# Changing a minibinder against a DUF2508 family protein

The surface this binder covers spans two helices of a DUF2508 family protein from Eubacteriales, along with the loop between them. Aromatic and aliphatic side chains make up its middle, with charged and polar groups around them. The binder, a 94-residue miniprotein, meets it with its third and fourth helices.

The target sequence, which may be one domain of the protein: MKIKDAAPVQDSRKQQLLEDIARTKSALDRAYSNFENVIDPDLIDSSIYELQSIQMRYRFLLRQASLLEESS

The starting binder: SAIEVLKEVIELLKSLYENIKSKEEIIKAIRRRIEEIEEELEEDDDQIEMIIVLLKKLVKEIEKAHDDESIKNALRFYVYVFRRMLEIELELLQ

Predicted starting complex, target first:
């Protein structure tokens, strides 16, 4: 694994947070789209739990980003 | 609360499923409910945001529908989804 250009620790933490937000948002969008393709009604609960988990993580990451902006 | 919003949404969609209404009337009723939920939202709530997103997806599916059967199938599917969400929330209280 190659390390990118050297960045200050603070910049690396912020960049990782932004990447996590983007990745989590993409996962959330895909999870919502998967509802349209659910064939088995018994899998609806699994899909709901997945959405809840991703939504909670997304909101947590947005809160962390907000806190980072306030401390700057 | 998310439980109260889910109960109200389920009753609305059941009513729309059971009554003879035009596609446009169904879409308008759901959009009005979305706006009411958004106005009542005082702070971020993950469950209510999920409900809003799912209702918006239902509206888009109904807009694309070409016949009454497709509209009824969409309404039935989302009633089932919201009922499952309600049951999951109620189980956490017990």
């Amino acid at each position: 694994m190659k390390i990118k250009d050297a960045a200050p620790v603070q910049d690396s933490r912020k960049q990782q947070l932004l990447e996590d937000i983007a990745r989590t948002k993409s996962a959330l969008d895909r999870a919502y789209s998967n509802f349209e393709n659910v064939i088995d009604p018994d899998l609806i609960d699994s899909s709901i739990y997945e959405l809840q988990s991703i939504q909670m993580r997304y909101r947590f990451l947005l809160r962390q980003a907000s806190l980072l902006e306030e401390s700057s | 609360s998310a439980i109260e919003v889910l109960k109200e949404v389920i009753e609305l969609l059941k009513s729309l499923y059971e009554n003879i209404k035009s596609k446009e009337e169904i879409i308008k009723a759901i959009r009005r409910r979305i706006e009411e939920i958004e106005e009542e939202l005082e702070e971020d709530d993950d469950q209510i945001e999920m409900i809003i997103v799912l209702l918006k997806k239902l509206v888009k599916e109904i807009e694309k529908a070409h016949d009454d059967e497709s509209i009824k199938n969409a309404l039935r599917f989302y009633v089932y989804v919201f009922r499952r969400m309600l049951e999951i929330e109620l189980e956490l209280l017990q």

Every structure and binding effect described here comes from computation, and none has been observed in an experiment.

At the start, the binder's helix 3 runs from the target's Arg59, past Gln55, Gln52 and Leu51, to Tyr32, Phe35 and Glu36. Helix 4 lies against the target's Phe35, Pro41, Ile44, Asp45, Ile48 and Tyr49. Each design below makes one change to the baseline, meaning the best binder so far.

## Asp46Tyr

What happens when tyrosine replaces the binder's Asp46, in helix 3? Predicted binding is much weaker, and the starting binder remains the baseline.

The aspartate packs against the target's Gln55 and Arg59 and forms a salt bridge with the arginine. Tyrosine touches both but has no charge to offer. Elsewhere, the binder's Asp44 loses contact with Arg59 and its Gln47 stops packing on the target's Gln52, while its Met50 gains contact with the target's Tyr32. These shifts suggest that the bulky ring disturbs how the helix sits.

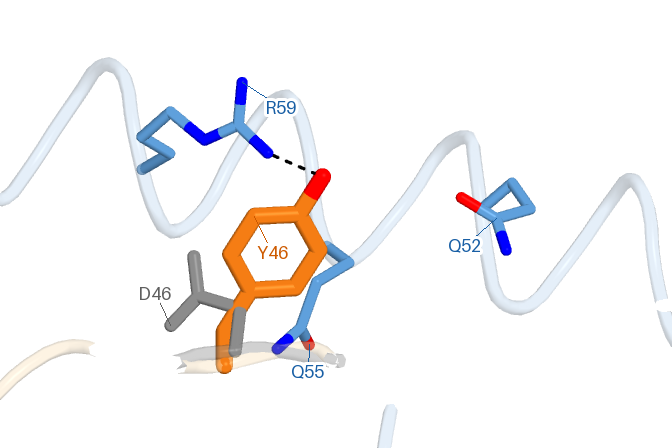
Asp46Tyr beside the target's Gln52, Gln55 and Arg59, with the old binder laid onto the new pose and, as in all close-ups, the old side chain gray, the new one orange and target residues blue. Here and below, any dashes link polar atoms that lie close in one sampled model; the text follows the consensus of the predictions, so the two can differ.

## Asp46Glu

How does glutamate, with the same charge and one more carbon, fare at this position? It gives weaker predicted binding, so Asp46 stays.

Glutamate packs on the target's Gln55, Met56 and Arg59 and makes a hydrogen bond to Gln55 that involves the backbone, but the salt bridge is gone. The longer side chain may simply fit this spot less well. Keeping a charge does not guarantee keeping its pairing.

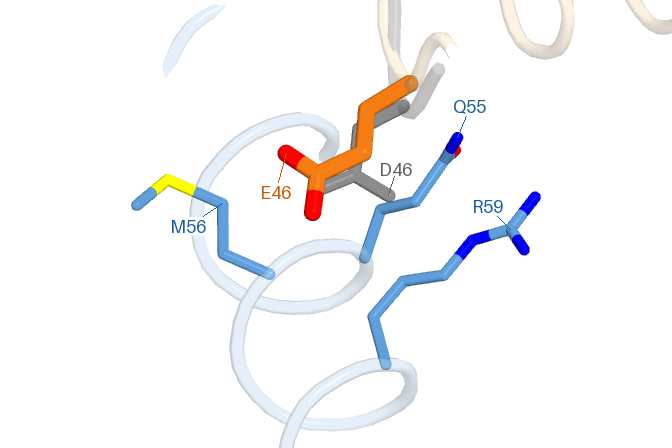
Asp46Glu with the target's Gln55, Met56 and Arg59.

## Arg84Gln

What does neutral glutamine do in place of the binder's Arg84, in helix 4? Predicted binding becomes much weaker, and the change is dropped.

Arginine lies against the target's Ile44 and forms a salt bridge with Asp45. With glutamine, the complex cannot be modelled reliably, so there are no new contacts to interpret. The shorter, uncharged side chain probably cannot match arginine's combination of reach and charge.

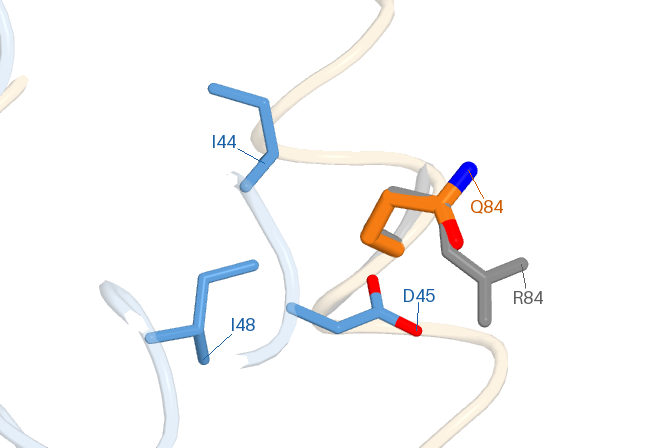
Arg84Gln near the target's Ile44, Asp45 and Ile48, with the variant laid onto the earlier design's pose.

## Leu54Asp

What follows from putting aspartate at the binder's position 54, in helix 3? The design has much weaker predicted binding and is set aside.

Leucine rests on the rings of the target's Tyr32 and Phe35. The aspartate version yields no trustworthy binding arrangement. A likely reason is that a carboxylate would have to shed water to sit against these rings, while supplying little of leucine's nonpolar surface.

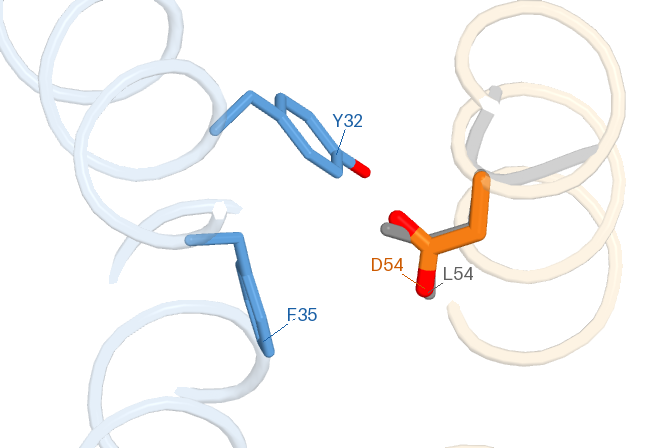
Leu54Asp near the target's Tyr32 and Phe35, with the variant laid onto the earlier design's pose.

## Lys57Ile

One helical turn along, what is the effect of exchanging the binder's Lys57 for isoleucine? Predicted binding is stronger, and this design becomes the baseline.

Lysine packs on the target's Tyr32 and Glu36, with a salt bridge to the latter. Isoleucine keeps the packing without the bridge. The binder's Tyr78 also gains a hydrogen bond to the backbone of the target's Phe35, while the binder's Gln47 and Tyr80 stop packing on Gln52 and Pro41, respectively. A compact hydrophobic group beside Tyr32, together with the new hydrogen bond, plausibly outweighs the lost charge pair.

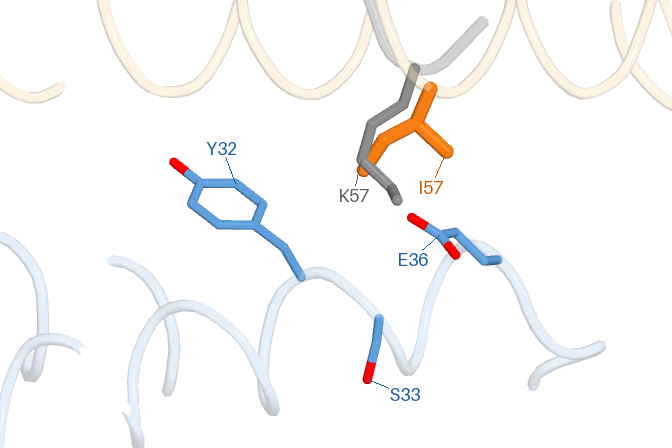
Lys57Ile with the target's Tyr32, Ser33 and Glu36.

## Leu93Ala

What comes of trimming the binder's Leu93, at the end of helix 4, to alanine? Predicted binding is about the same, and the baseline keeps leucine. Neither side chain makes steady contact with the target, so trimming removes no direct interaction.

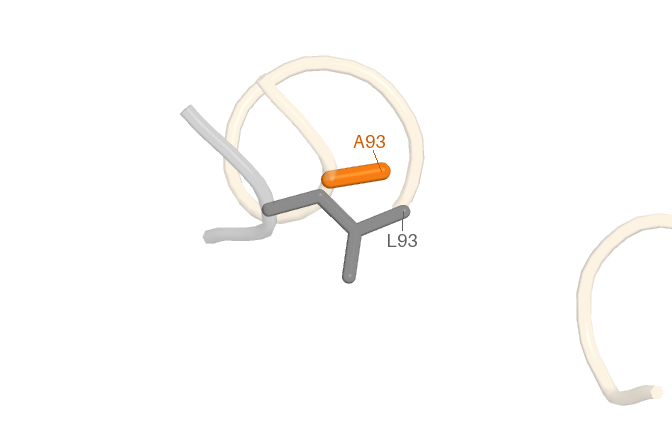
Leu93Ala, with no target residue close enough to draw.

## Asp46Val

How does small, branched valine compare with the binder's Asp46? The two give similar predicted binding, and aspartate is retained.

Valine packs on the target's Gln55, Met56 and Arg59 with no salt bridge, so losing that bridge is unlikely to explain the tyrosine and glutamate results by itself. Size fits the pattern better: aspartate and valine are both short. Valine is tested on a baseline carrying Ile57, however, so the comparison is imperfect.

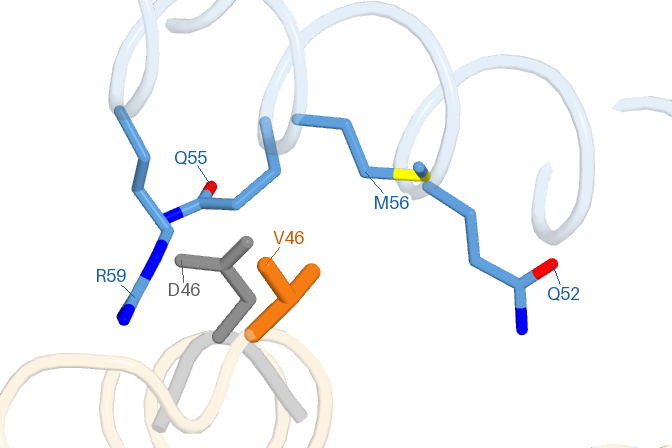
Asp46Val with the target's Gln52, Gln55, Met56 and Arg59.

## Glu91Met

What if the binder's Glu91, in helix 4, becomes methionine? There is little difference in predicted binding, and the change is not kept. Both residues only graze the target's Tyr49, apparently too lightly for a more hydrophobic side chain to matter.

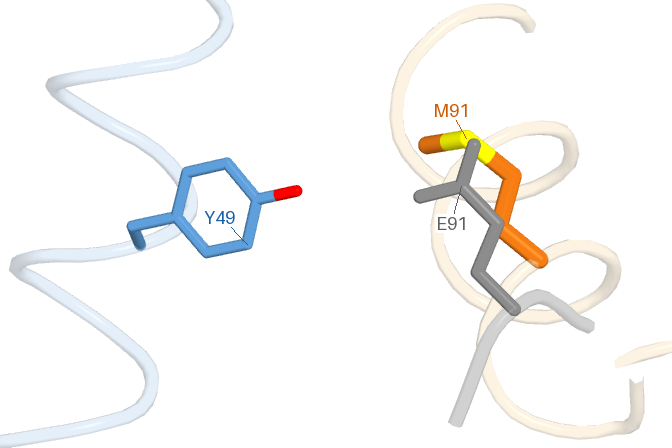
Glu91Met beside the target's Tyr49.

## Met50Ile

What does isoleucine do in place of the binder's Met50, in helix 3? The result is stronger predicted binding, and Ile50 joins Ile57 in the baseline.

Methionine packs on the target's Leu51 and Gln52. Isoleucine holds these contacts and adds Gln55. Nearby, the binder's Asp46 now touches the target's Met56, and its Gln47 packs on Gln52 again. The branched, less flexible side chain may let this stretch of helix settle more snugly against the target.

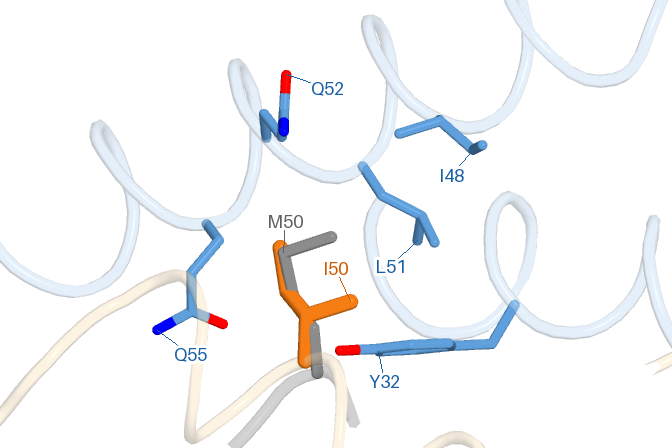
Met50Ile with the target's Tyr32, Ile48, Leu51, Gln52 and Gln55.

## Arg76Ser

Does it matter if the binder's Arg76, in helix 4, becomes serine? Predicted binding hardly moves, so the baseline stands. Although its neighbor Phe77 is in the interface, position 76 has no lasting contact with the target as either residue.

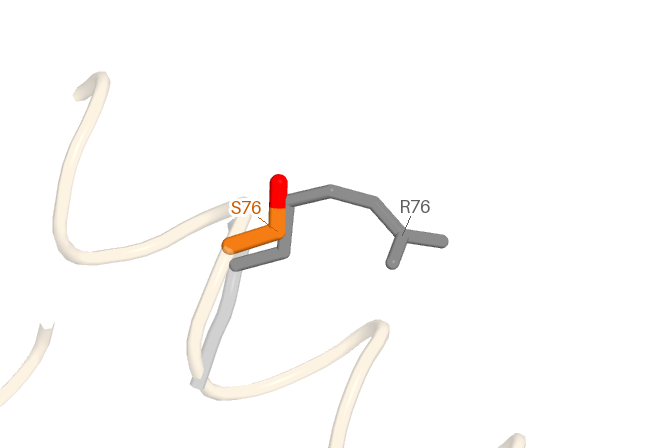
Arg76Ser, with no target residue within drawing range.

## Glu49Asp

What is the effect of shortening the binder's Glu49, in helix 3, to aspartate? Predicted binding stays about level, and glutamate remains.

In the baseline, glutamate packs on the target's Gln55. Aspartate gives that up and forms a salt bridge with Arg59. The exchange seems to be even, perhaps because the binder's Asp46 already supplies that arginine with a partner.

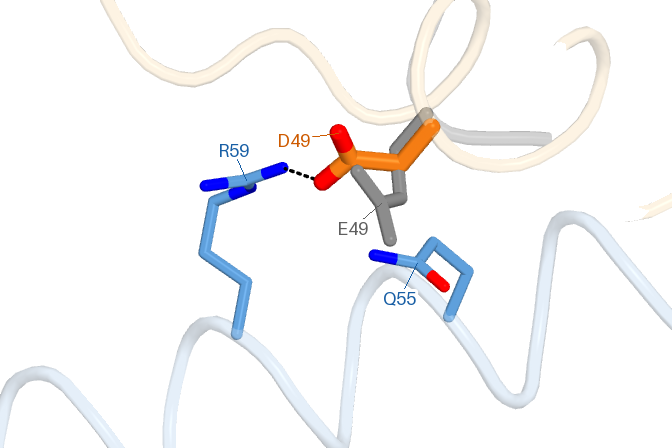
Glu49Asp with the target's Gln55 and Arg59.

## Glu61Gln

What happens when the binder's Glu61, in helix 3, becomes an amide? The design matches the baseline closely in predicted binding and is not adopted.

Glutamate just brushes the target's Phe35 and Glu36, whereas glutamine hydrogen-bonds to the backbone of Phe35. At the rim of an interface, such a bond may be worth little more than the bonds to water it replaces.

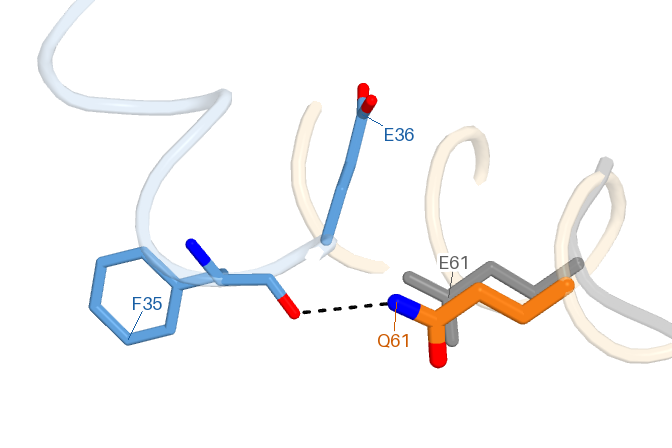
Glu61Gln with the target's Phe35 and Glu36.

## Ile88Tyr

How does tyrosine fare at the binder's position 88, in helix 4? Predicted binding is much weaker, so isoleucine stays.

Isoleucine packs on the target's Ile48 and Tyr49. Tyrosine loses both and lies against Gln52 instead. Over on helix 3, the binder's Asp46 loses a hydrogen bond to Gln55 and its contact with Met56. The ring is probably too large for isoleucine's place, and accommodating it appears to disturb the neighboring helix too.

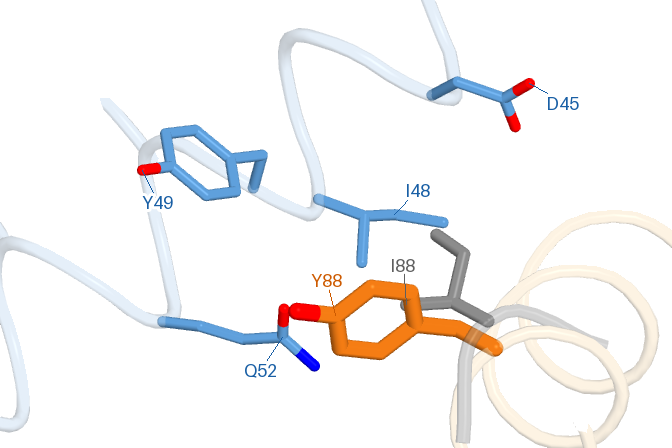
Ile88Tyr with the target's Asp45, Ile48, Tyr49 and Gln52.

## Glu89Asn

What about asparagine next door, in place of the binder's Glu89? This leaves predicted binding essentially unchanged, and the baseline with it. Either residue makes only marginal contact with the target's Gln52. The binder's Phe77 stops packing on the target's Phe35, a distant shift that the local contacts do not explain.

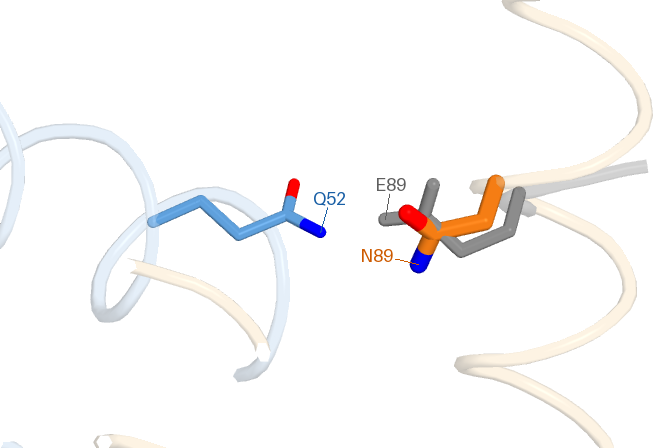
Glu89Asn beside the target's Gln52.

## Gln47Ile

What results from replacing the binder's Gln47, in helix 3, with isoleucine? Predicted binding is comparable, and glutamine is kept.

Glutamine both packs on and hydrogen-bonds to the target's Gln52. Isoleucine can only pack, but the binder's Glu89 now hydrogen-bonds to Gln52, which may make up the difference.

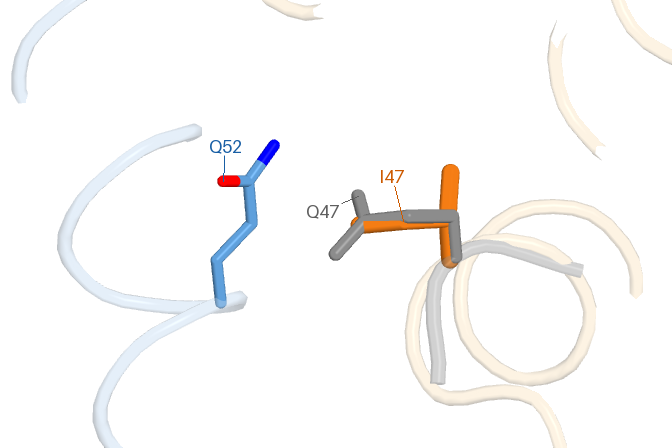
Gln47Ile beside the target's Gln52.

## Arg31Glu

What does reversing the charge at the binder's position 31 do? It has no clear effect on predicted binding and is not carried forward. This residue lies in helix 2, and neither version touches the target consistently.

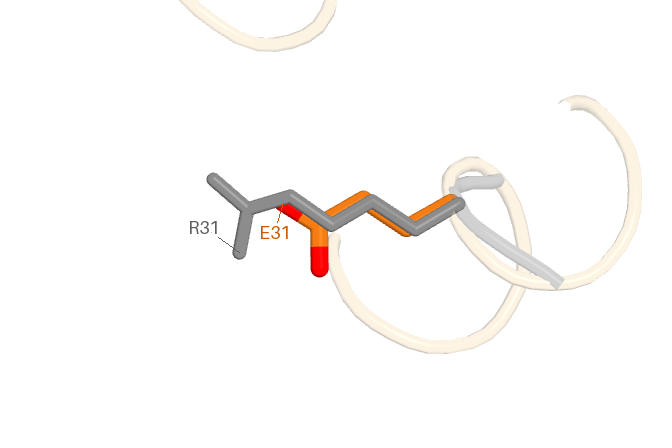
Arg31Glu, with no target residue near enough to show.

## Val53Gln

How does polar glutamine compare with the binder's Val53, in helix 3? Predicted binding is much the same, and valine stays. Both pack on the target's Tyr32. Glutamine's methylene groups may provide enough nonpolar contact while its amide stays within reach of water.

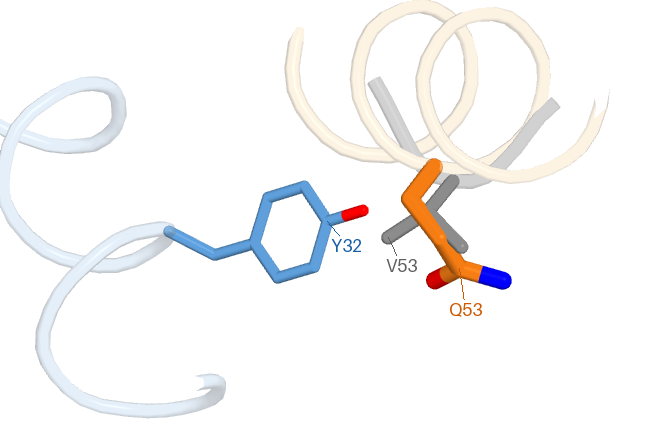
Val53Gln beside the target's Tyr32.

## Asp67Ser

What if serine replaces the binder's Asp67, in the loop between helices 3 and 4? No real shift in predicted binding follows, and the baseline holds. The position has no regular partner on the target before or after the change.

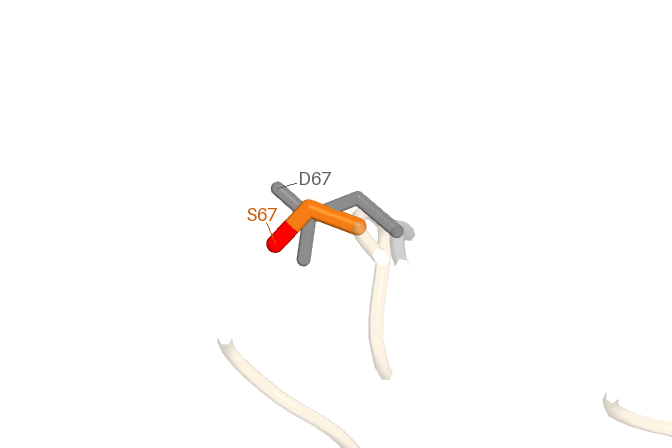
Asp67Ser, with no target residue in drawing range.

## Gln94Asn

What comes of shortening the binder's C-terminal Gln94 to asparagine? Predicted binding is about equal, so glutamine remains. Neither amide engages the target steadily, which fits the lack of effect.

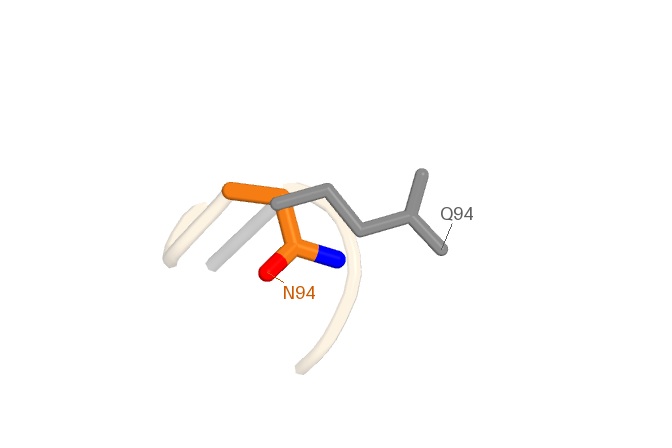
Gln94Asn, with no target residue close enough to appear.

## Met50Ile + Lys57Ile

The best design overall carries Met50Ile + Lys57Ile. Its predicted binding is much stronger than the starting binder's, and its interface is modelled with confidence.

Its sequence: SAIEVLKEVIELLKSLYENIKSKEEIIKAIRRRIEEIEEELEEDDDQIEIIIVLLKILVKEIEKAHDDESIKNALRFYVYVFRRMLEIELELLQ

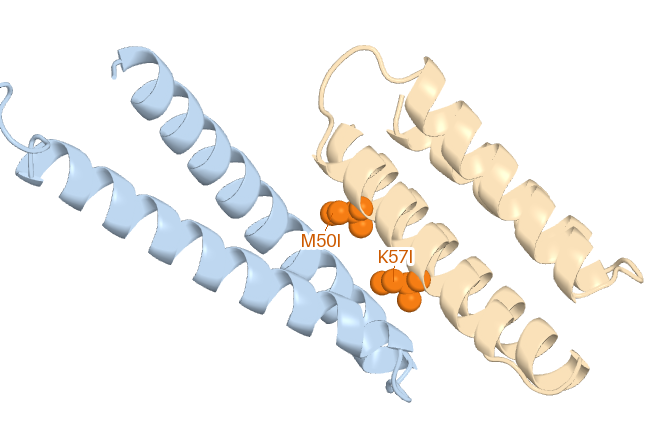
The whole final complex, with the target pale blue, the binder pale orange and the side chains that differ from the start as orange spheres.

## What this target wants from a binder

The predictions favor aliphatic side chains along the binder's helix 3: isoleucine at 50 against the target's Leu51, Gln52 and Gln55, leucine at 54 on Tyr32 and Phe35, and isoleucine at 57 beside Tyr32 and Glu36. Position 46, facing Gln55, Met56 and Arg59, appears to need a short side chain, whether aspartate or valine.

On helix 4, they favor arginine at 84, paired with the target's Asp45, and isoleucine at 88 against Ile48 and Tyr49. The binder's Phe77, Tyr80, Val81 and Met85 cover the hydrophobic patch of Phe35, Ile39, Ile44 and Ile48, and its Tyr78 hydrogen-bonds to the Phe35 backbone, though these positions are not varied here.

The changes to avoid, by these predictions, are tyrosine at 46 or 88, glutamate at 46, aspartate at 54 and glutamine at 84. Binder positions 47, 49, 53, 61, 89 and 91 tolerate the alternatives tried, as do those away from the target. Close nonpolar fit seems the surest guide, while the predicted value of a salt bridge depends on where it sits.